# Design review: a nanobody against the RecR Toprim domain

The starting design is a 118-residue nanobody that sits across helices and loops of the Toprim domain of recombination protein RecR, from Xanthomonas euvesicatoria pv. vesicatoria. All structures and binding effects here are computed, not measured.

Target: QQLCVVESPADRLAIEHATGYRGLYFILQGRLSPLDGIGPRELGLDRLGERLAAGEVTEMIIATNATVEGEATAHYLAQLARQHAVRPSRLAQGMP

Starting design: EVQLVESGGGLVQPGGSLTLSCAASGFTISGEVMAWYRQAPGKKRELVAAILTATTTEYMDSVKGRFTISRDNAKNSVYLQMNSLRAEDTAVYYCARFVGGDSSGTSWGQGTLVTVSS

Folding the sequences together gives this model.
């Protein structure tokens, strides 16, 4: 029922090491950056939207990095979650 | 049906200002990354500015400090305030939903012409 969204596989490992979380993950492999040509399509957000629409997820834990891009990505993800009646929450990744 | 209607372009002297407007229909802009692009004659269309959140924006280097992108979710509209205009800013300006780097699947409007000339 919980889905943790991270920017990279290394971030997943860090969360598994530092917490007891054993739920689902979605790995973005990046962050929103229009000037670099990285948008929702490059991040796979259509696939994420399909997972949310399936009704299995009740909470999205947004664990993107505490950077300008990571916070912008988190804001977009929170809006996506709300569109699917999924409760968004924010877990800022600490030091890079 | 997705539509984007740009307006506010015109002829302006160097150093002048213009405000471009973009009215969106067929989708709600509040959940999207919105952007302004421009295309000068004989040039490729280039991303000028993007608004990722109400407070998070990106600008191409040549327009930083001169252009400001903003949105009004209640009016489903995006704006570009252009100050200190230069001749090299002359182009047709388009707004669009930013869906990815290659612009595949992007819906384009007719654009609005900005001419910066003495």
């Amino acid at each position: 029922q919980q889905l943790c969204v991270v920017e990279s596989p290394a971030d997943r490992l860090a969360i598994e090491h530092a917490t007891g979380y054993r739920g689902l993950y979605f790995i973005l492999q990046g962050r929103l950056s229009p000037l670099d040509g990285i948008g929702p399509r490059e991040l796979g957000l259509d696939r994420l939207g399909e997972r949310l629409a399936a009704g299995e997820v009740t909470e999205m834990i947004i664990a993107t990095n505490a950077t300008v891009e990571g916070e912008a990505t988190a804001h977009y993800l929170a809006q996506l979650a709300r569109q699917h009646a999924v409760r968004p929450s924010r877990l800022a990744q600490g030091m890079p | 049906e997705v539509q984007l209607v740009e307006s506010g372009g015109g002829l302006v002297q160097p150093g002048g200002s213009l405000t471009l407007s973009c009215a969106a229909s067929g989708f709600t802009i509040s959940g999207e990354v919105m952007a302004w692009y421009r295309q000068a004659p004989g040039k490729k269309r280039e991303l000028v500015a993007a608004i990722l959140t109400a407070t998070t924006t990106e600008y191409m280097d040549s327009v930083k400090g001169r252009f400001t992108i903003s949105r009004d979710n209640a009016k489903n509209s995006v704006y570009l305030q252009m100050n200190s205009l230069r001749a090299e800013d002359t182009a047709v300006y388009y707004c669009a939903r930013f869906v990815g780097g290659d612009s595949s699947g992007t819906s384009w409007g007719q654009g609005t012409l900005v001419t910066v000339s003495s």

Numbering is sequential along each chain, not by an antibody scheme. In CDR2, Ala50, Leu52, Thr53 and Thr56 cover a nonpolar patch formed by target Leu32, Pro34, Val68 and Ala72, while Glu58 hydrogen-bonds to the backbone of target Leu35. In CDR3, Phe98 lies against target Pro34, Gly37, Ile38 and Gly39. The CDR3 backbone bonds to target Gly37, Arg41 and Glu42, and Asp102 forms a salt bridge with that arginine.

Each candidate mutates the template, the best nanobody so far.

## Thr53 to Ile and Phe98 to Tyr

Checked in silico, Thr53 to Ile with Phe98 to Tyr looks like a downgrade. The original residues touch target Ala72 and the loop around target Pro34, respectively. The candidate has no reliable pose, and this result alone cannot separate the mutations.

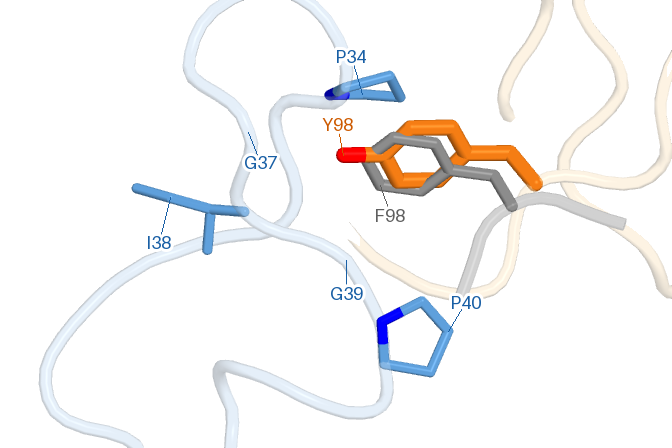
Phe98 to Tyr near target Pro34 and Gly37 through Pro40, with the old side chain gray, the new one orange and the target's residues blue. Only one of the repeated predictions is pictured each time, with dashes for its possible hydrogen bonds; the discussion ignores those that don't recur across predictions.

## Glu58 to Lys

The Glu58 to Lys candidate is predicted to bind about as well as the template, which stays. Glutamate contacts target Leu35, whereas lysine lies against target Val68 and Glu71 in a different pose. The tie therefore says little about lysine in the original arrangement.

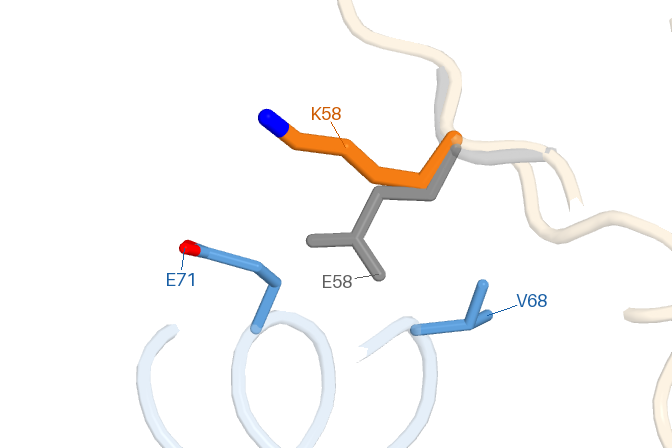
Glu58 to Lys near target Val68 and Glu71, with the old binder laid onto the new pose.

## Asp102 to Pro

With Asp102 to Pro, the nanobody is expected to bind far less readily. Proline cannot keep the salt bridge to target Arg41 and may distort CDR3, though no dependable pose is available to show this.

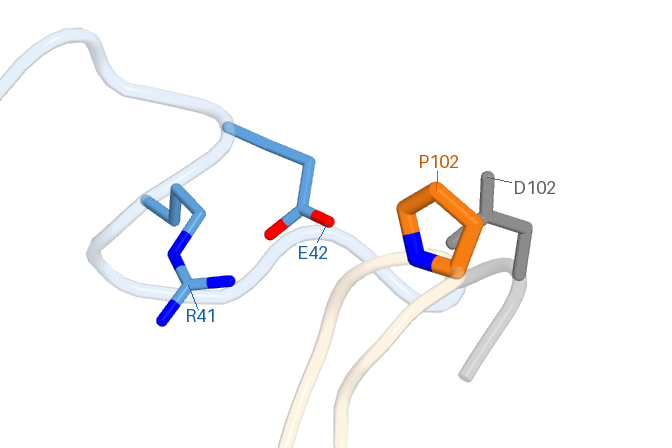
Asp102 to Pro beside target Arg41 and Glu42.

## Glu32 to Lys and Ser104 to Tyr

Under Glu32 to Lys and Ser104 to Tyr, predicted binding is far worse. In the template, binder Glu32 only grazes target Tyr76, and the Ser104 backbone bonds to target Arg41. The candidate cannot be placed with confidence, so the charge reversal, the added bulk or both could be responsible.

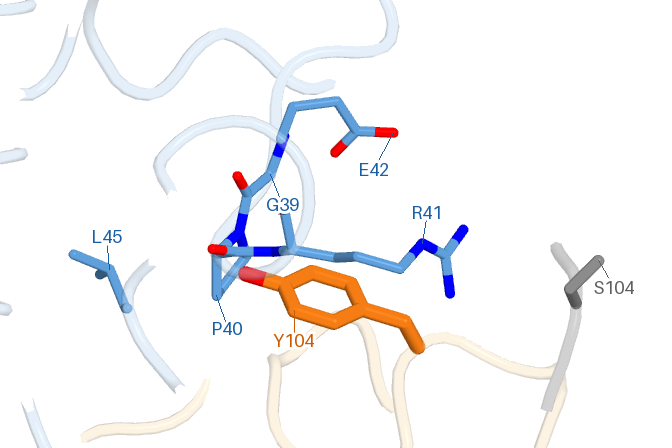
Ser104 to Tyr near target Pro40, Arg41 and Glu42, with the candidate laid onto the earlier pose.

## Phe98 to Tyr

The computed call for Phe98 to Tyr alone is that binding is up. The ring still rests on target Pro34 and Gly39 and now hydrogen-bonds to the Pro34 backbone, while framework Leu47 gains contact with target Leu35. Tyrosine seems suited to a loop offering both a packing surface and an available carbonyl.

This candidate becomes the template. It also points to Thr53 to Ile as the liability in the earlier pair.

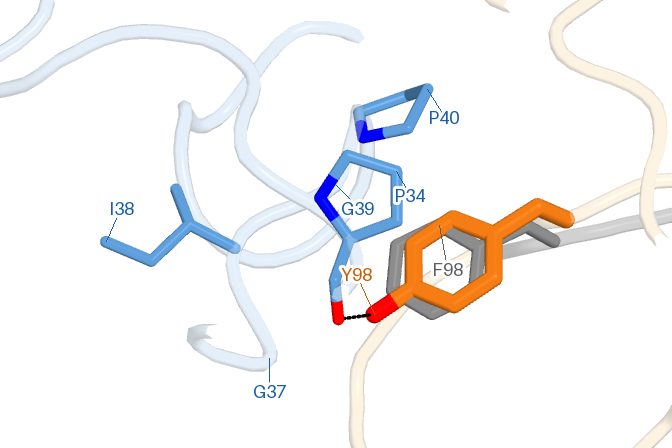
Phe98 to Tyr against target Pro34 and Gly37 through Pro40.

## Glu58 to Gln

Glu58 to Gln looks like an upgrade in silico. Glutamine keeps the packing on target Ser33 and Leu35 and the bond to the Leu35 backbone, and adds a hydrogen bond to Ser33. Its amide can both donate and accept, which probably fits this uncharged spot better than a carboxylate. The mutation is carried forward.

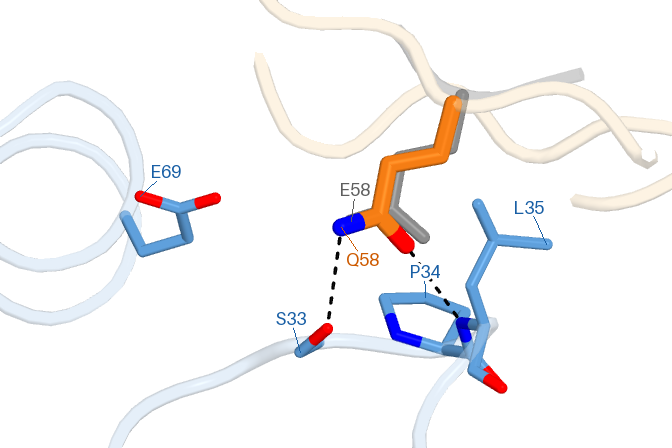
Glu58 to Gln with target Ser33, Pro34, Leu35 and Glu69.

## Asp102 to Pro, alongside Gln58 and Tyr98

The Asp102 to Pro candidate is modelled as a far worse binder than the updated template. Here Asp102 bonds to target Arg41 through its backbone, while proline makes no lasting contact. The bonds from binder Tyr98, Gly101 and Ser104 to target Pro34, Gly37 and Arg41, respectively, also disappear. That spread suggests that proline's constrained backbone reshapes much of CDR3.

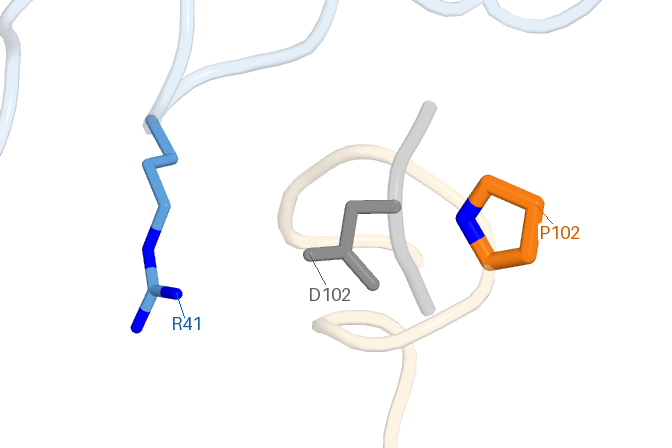
Asp102 to Pro beside target Arg41.

## Ser104 to Gly

With Ser104 to Gly, the nanobody is predicted to bind less readily. Positions 104 and 102 both lose their backbone bonds to target Arg41, and Tyr98 loses its bond to target Pro34. Glycine has the same backbone atoms to offer, so extra flexibility is a plausible cause.

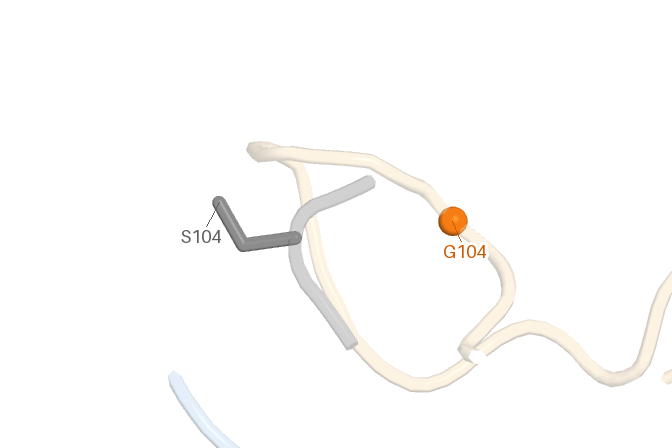
Ser104 to Gly, with the old binder laid onto the new pose and no target residue near enough to draw.

## Tyr98 to Leu

Under Tyr98 to Leu, modelled binding is far worse. Leucine still touches target Pro34 but gives up the hydrogen bond and the contact with target Gly39. Binder Gly101 and Asp102 lose their backbone bonds to target Gly37 and Arg41, and Asp102 comes near the like charge of target Glu42. A new bond from Ser104 to target Arg41 apparently cannot compensate.

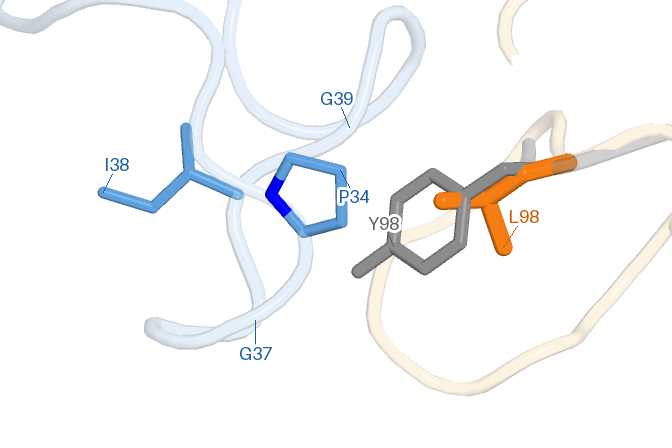
Tyr98 to Leu against target Pro34, Gly37, Ile38 and Gly39.

## Tyr98 to Lys

For Tyr98 to Lys, the prediction is that binding is sharply down. No trustworthy pose emerges, but a flexible, charged chain is probably a poor substitute for a ring lying on target Pro34 and Gly39.

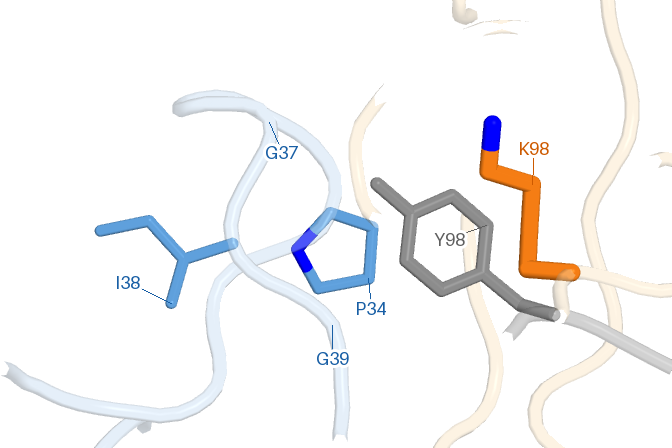
Tyr98 to Lys with target Pro34, Gly37, Ile38 and Gly39.

## Leu52 to Ile and Gly105 to Leu

Checked computationally, Leu52 to Ile with Gly105 to Leu looks like a downgrade. Isoleucine keeps target Pro34 and Ala72 but no longer reaches target Leu32. Leu105 leans on target Arg41, where glycine had no stable contact, yet the backbone bonds from Asp102 and Ser104 to that arginine are lost. Either mutation could carry the cost.

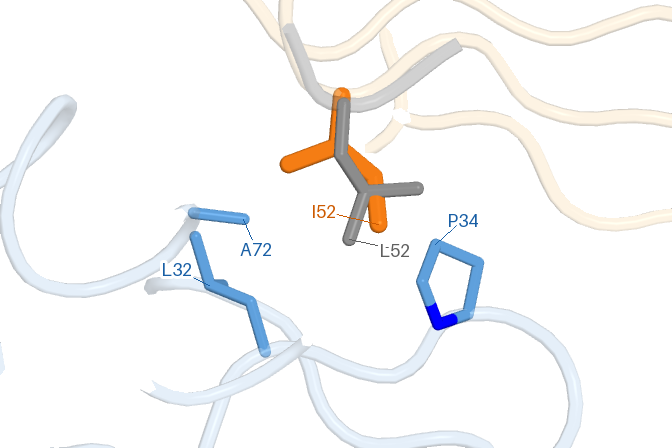
Leu52 to Ile among target Leu32, Pro34 and Ala72.

## Thr56 to Ile and Gly105 to Tyr

The candidate with Thr56 to Ile and Gly105 to Tyr is predicted to be a better binder than the template. Ile56 keeps target Val68 and Ala72 and extends along the helix to Glu71. Tyr105 both lies against target Arg41 and hydrogen-bonds to it, while Asp102 and Ser104 lose their backbone bonds there.

Fuller helix coverage and an aromatic partner for arginine are both plausible gains, but neither is tested alone. Both mutations enter the template.

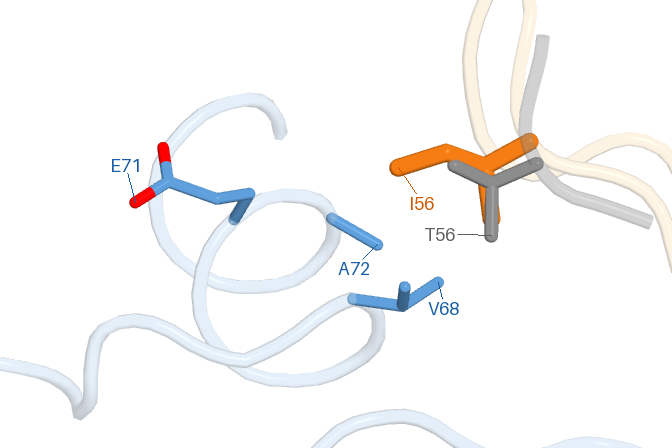
Thr56 to Ile against target Val68, Glu71 and Ala72.

## Ile29 to Val

With Ile29 to Val, the nanobody is expected to bind less readily. Neither residue at this CDR1 position touches the target consistently, although Ile56 loses contact with target Glu71. The effect seems indirect, and the contacts do not reveal how it arises.

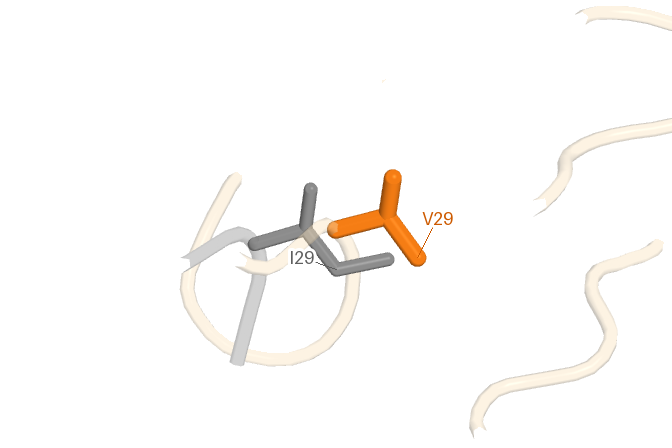
Ile29 to Val, with no target residue close enough to draw.

## Val99 to Leu

Under Val99 to Leu, computed binding is essentially unaffected, and the template keeps valine. Both residues make a backbone-to-backbone hydrogen bond with target Arg41, which probably explains the tolerance.

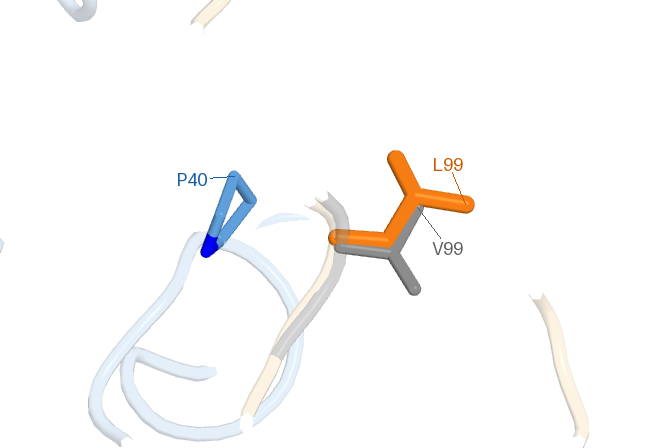
Val99 to Leu near target Pro40.

## Val99 to Ile

The call for Val99 to Ile is that predicted binding is about flat. The same backbone bond to target Arg41 persists, suggesting that similar aliphatic side chains are interchangeable here. Valine again stays.

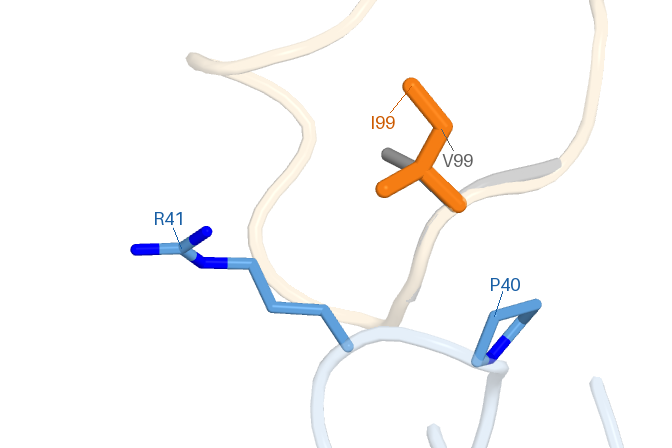
Val99 to Ile near target Pro40 and Arg41.

## Tyr98 to Ala

In silico, Tyr98 to Ala looks like a large downgrade. Alanine touches target Pro34 but neither bonds to it nor reaches target Gly39. Binder Val99 and Gly101 lose their backbone bonds to target Arg41 and Gly37, and Ile56 slips from target Glu71. As with leucine, removing the ring appears to unsettle its neighbours.

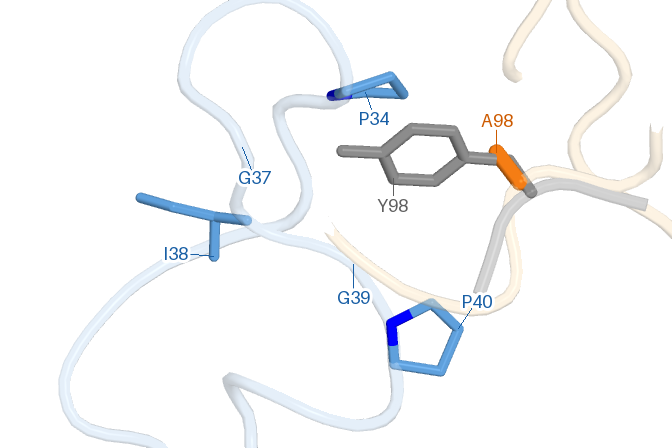
Tyr98 to Ala with target Pro34 and Gly37 through Pro40.

## Val33 to Ile and Leu52 to Ile

The candidate with Val33 to Ile and Leu52 to Ile is modelled as a far worse binder than the template. Binder Ile33 keeps target Tyr76 and adds target Leu32 and Pro40. However, Ile52 again loses target Leu32, while Thr53 and Ile56 lose target Ala72 and Val68, respectively. CDR2 may be shifting on the helix. Both candidates containing Ile52 fall behind, but neither isolates it.

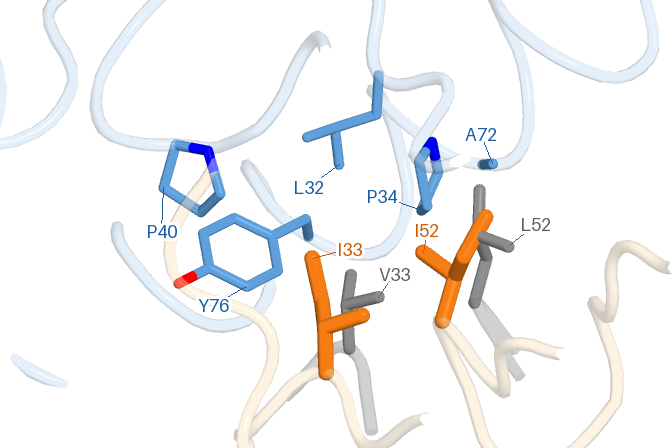
Leu52 to Ile and Val33 to Ile among target Leu32, Pro34, Pro40, Ala72 and Tyr76.

## Thr56 to Ile, Glu58 to Gln, Phe98 to Tyr and Gly105 to Tyr

The best design carries these four mutations. It is predicted to bind far better than the starting design, and its interface is modelled with confidence.

Final design: EVQLVESGGGLVQPGGSLTLSCAASGFTISGEVMAWYRQAPGKKRELVAAILTATITQYMDSVKGRFTISRDNAKNSVYLQMNSLRAEDTAVYYCARYVGGDSSYTSWGQGTLVTVSS

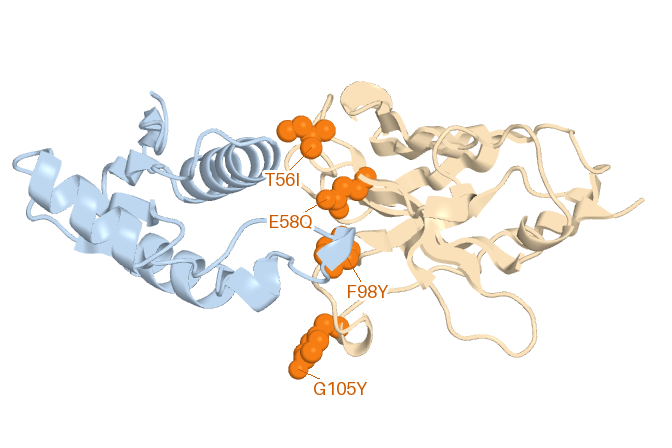
The whole final complex, with the target pale blue, the binder pale orange and the side chains that differ from the start as orange spheres.

## What this target wants

The predictions favor tyrosine at binder position 98, with its ring on target Pro34 and Gly39 and a hydrogen bond to the Pro34 backbone. They also favor glutamine at 58, bonding to target Ser33 and Leu35. Single mutations support both choices. Ile56 on the target helix and Tyr105 on target Arg41 are supported only as a pair.

Around these, binder Leu47, Ala50, Leu52 and Thr53 cover the largely nonpolar surface near target Pro34 and Ala72. Binder Val99 and Gly101 contribute backbone bonds, and position 99 also accepts leucine or isoleucine.

The predictions argue against leucine, lysine or alanine at binder position 98, proline at 102, glycine at 104, valine at 29 and probably isoleucine at 53. Isoleucine at 52 is suspect on weaker evidence. Overall, they favor adding hydrogen bonds while preserving the existing packing and the shape of CDR3.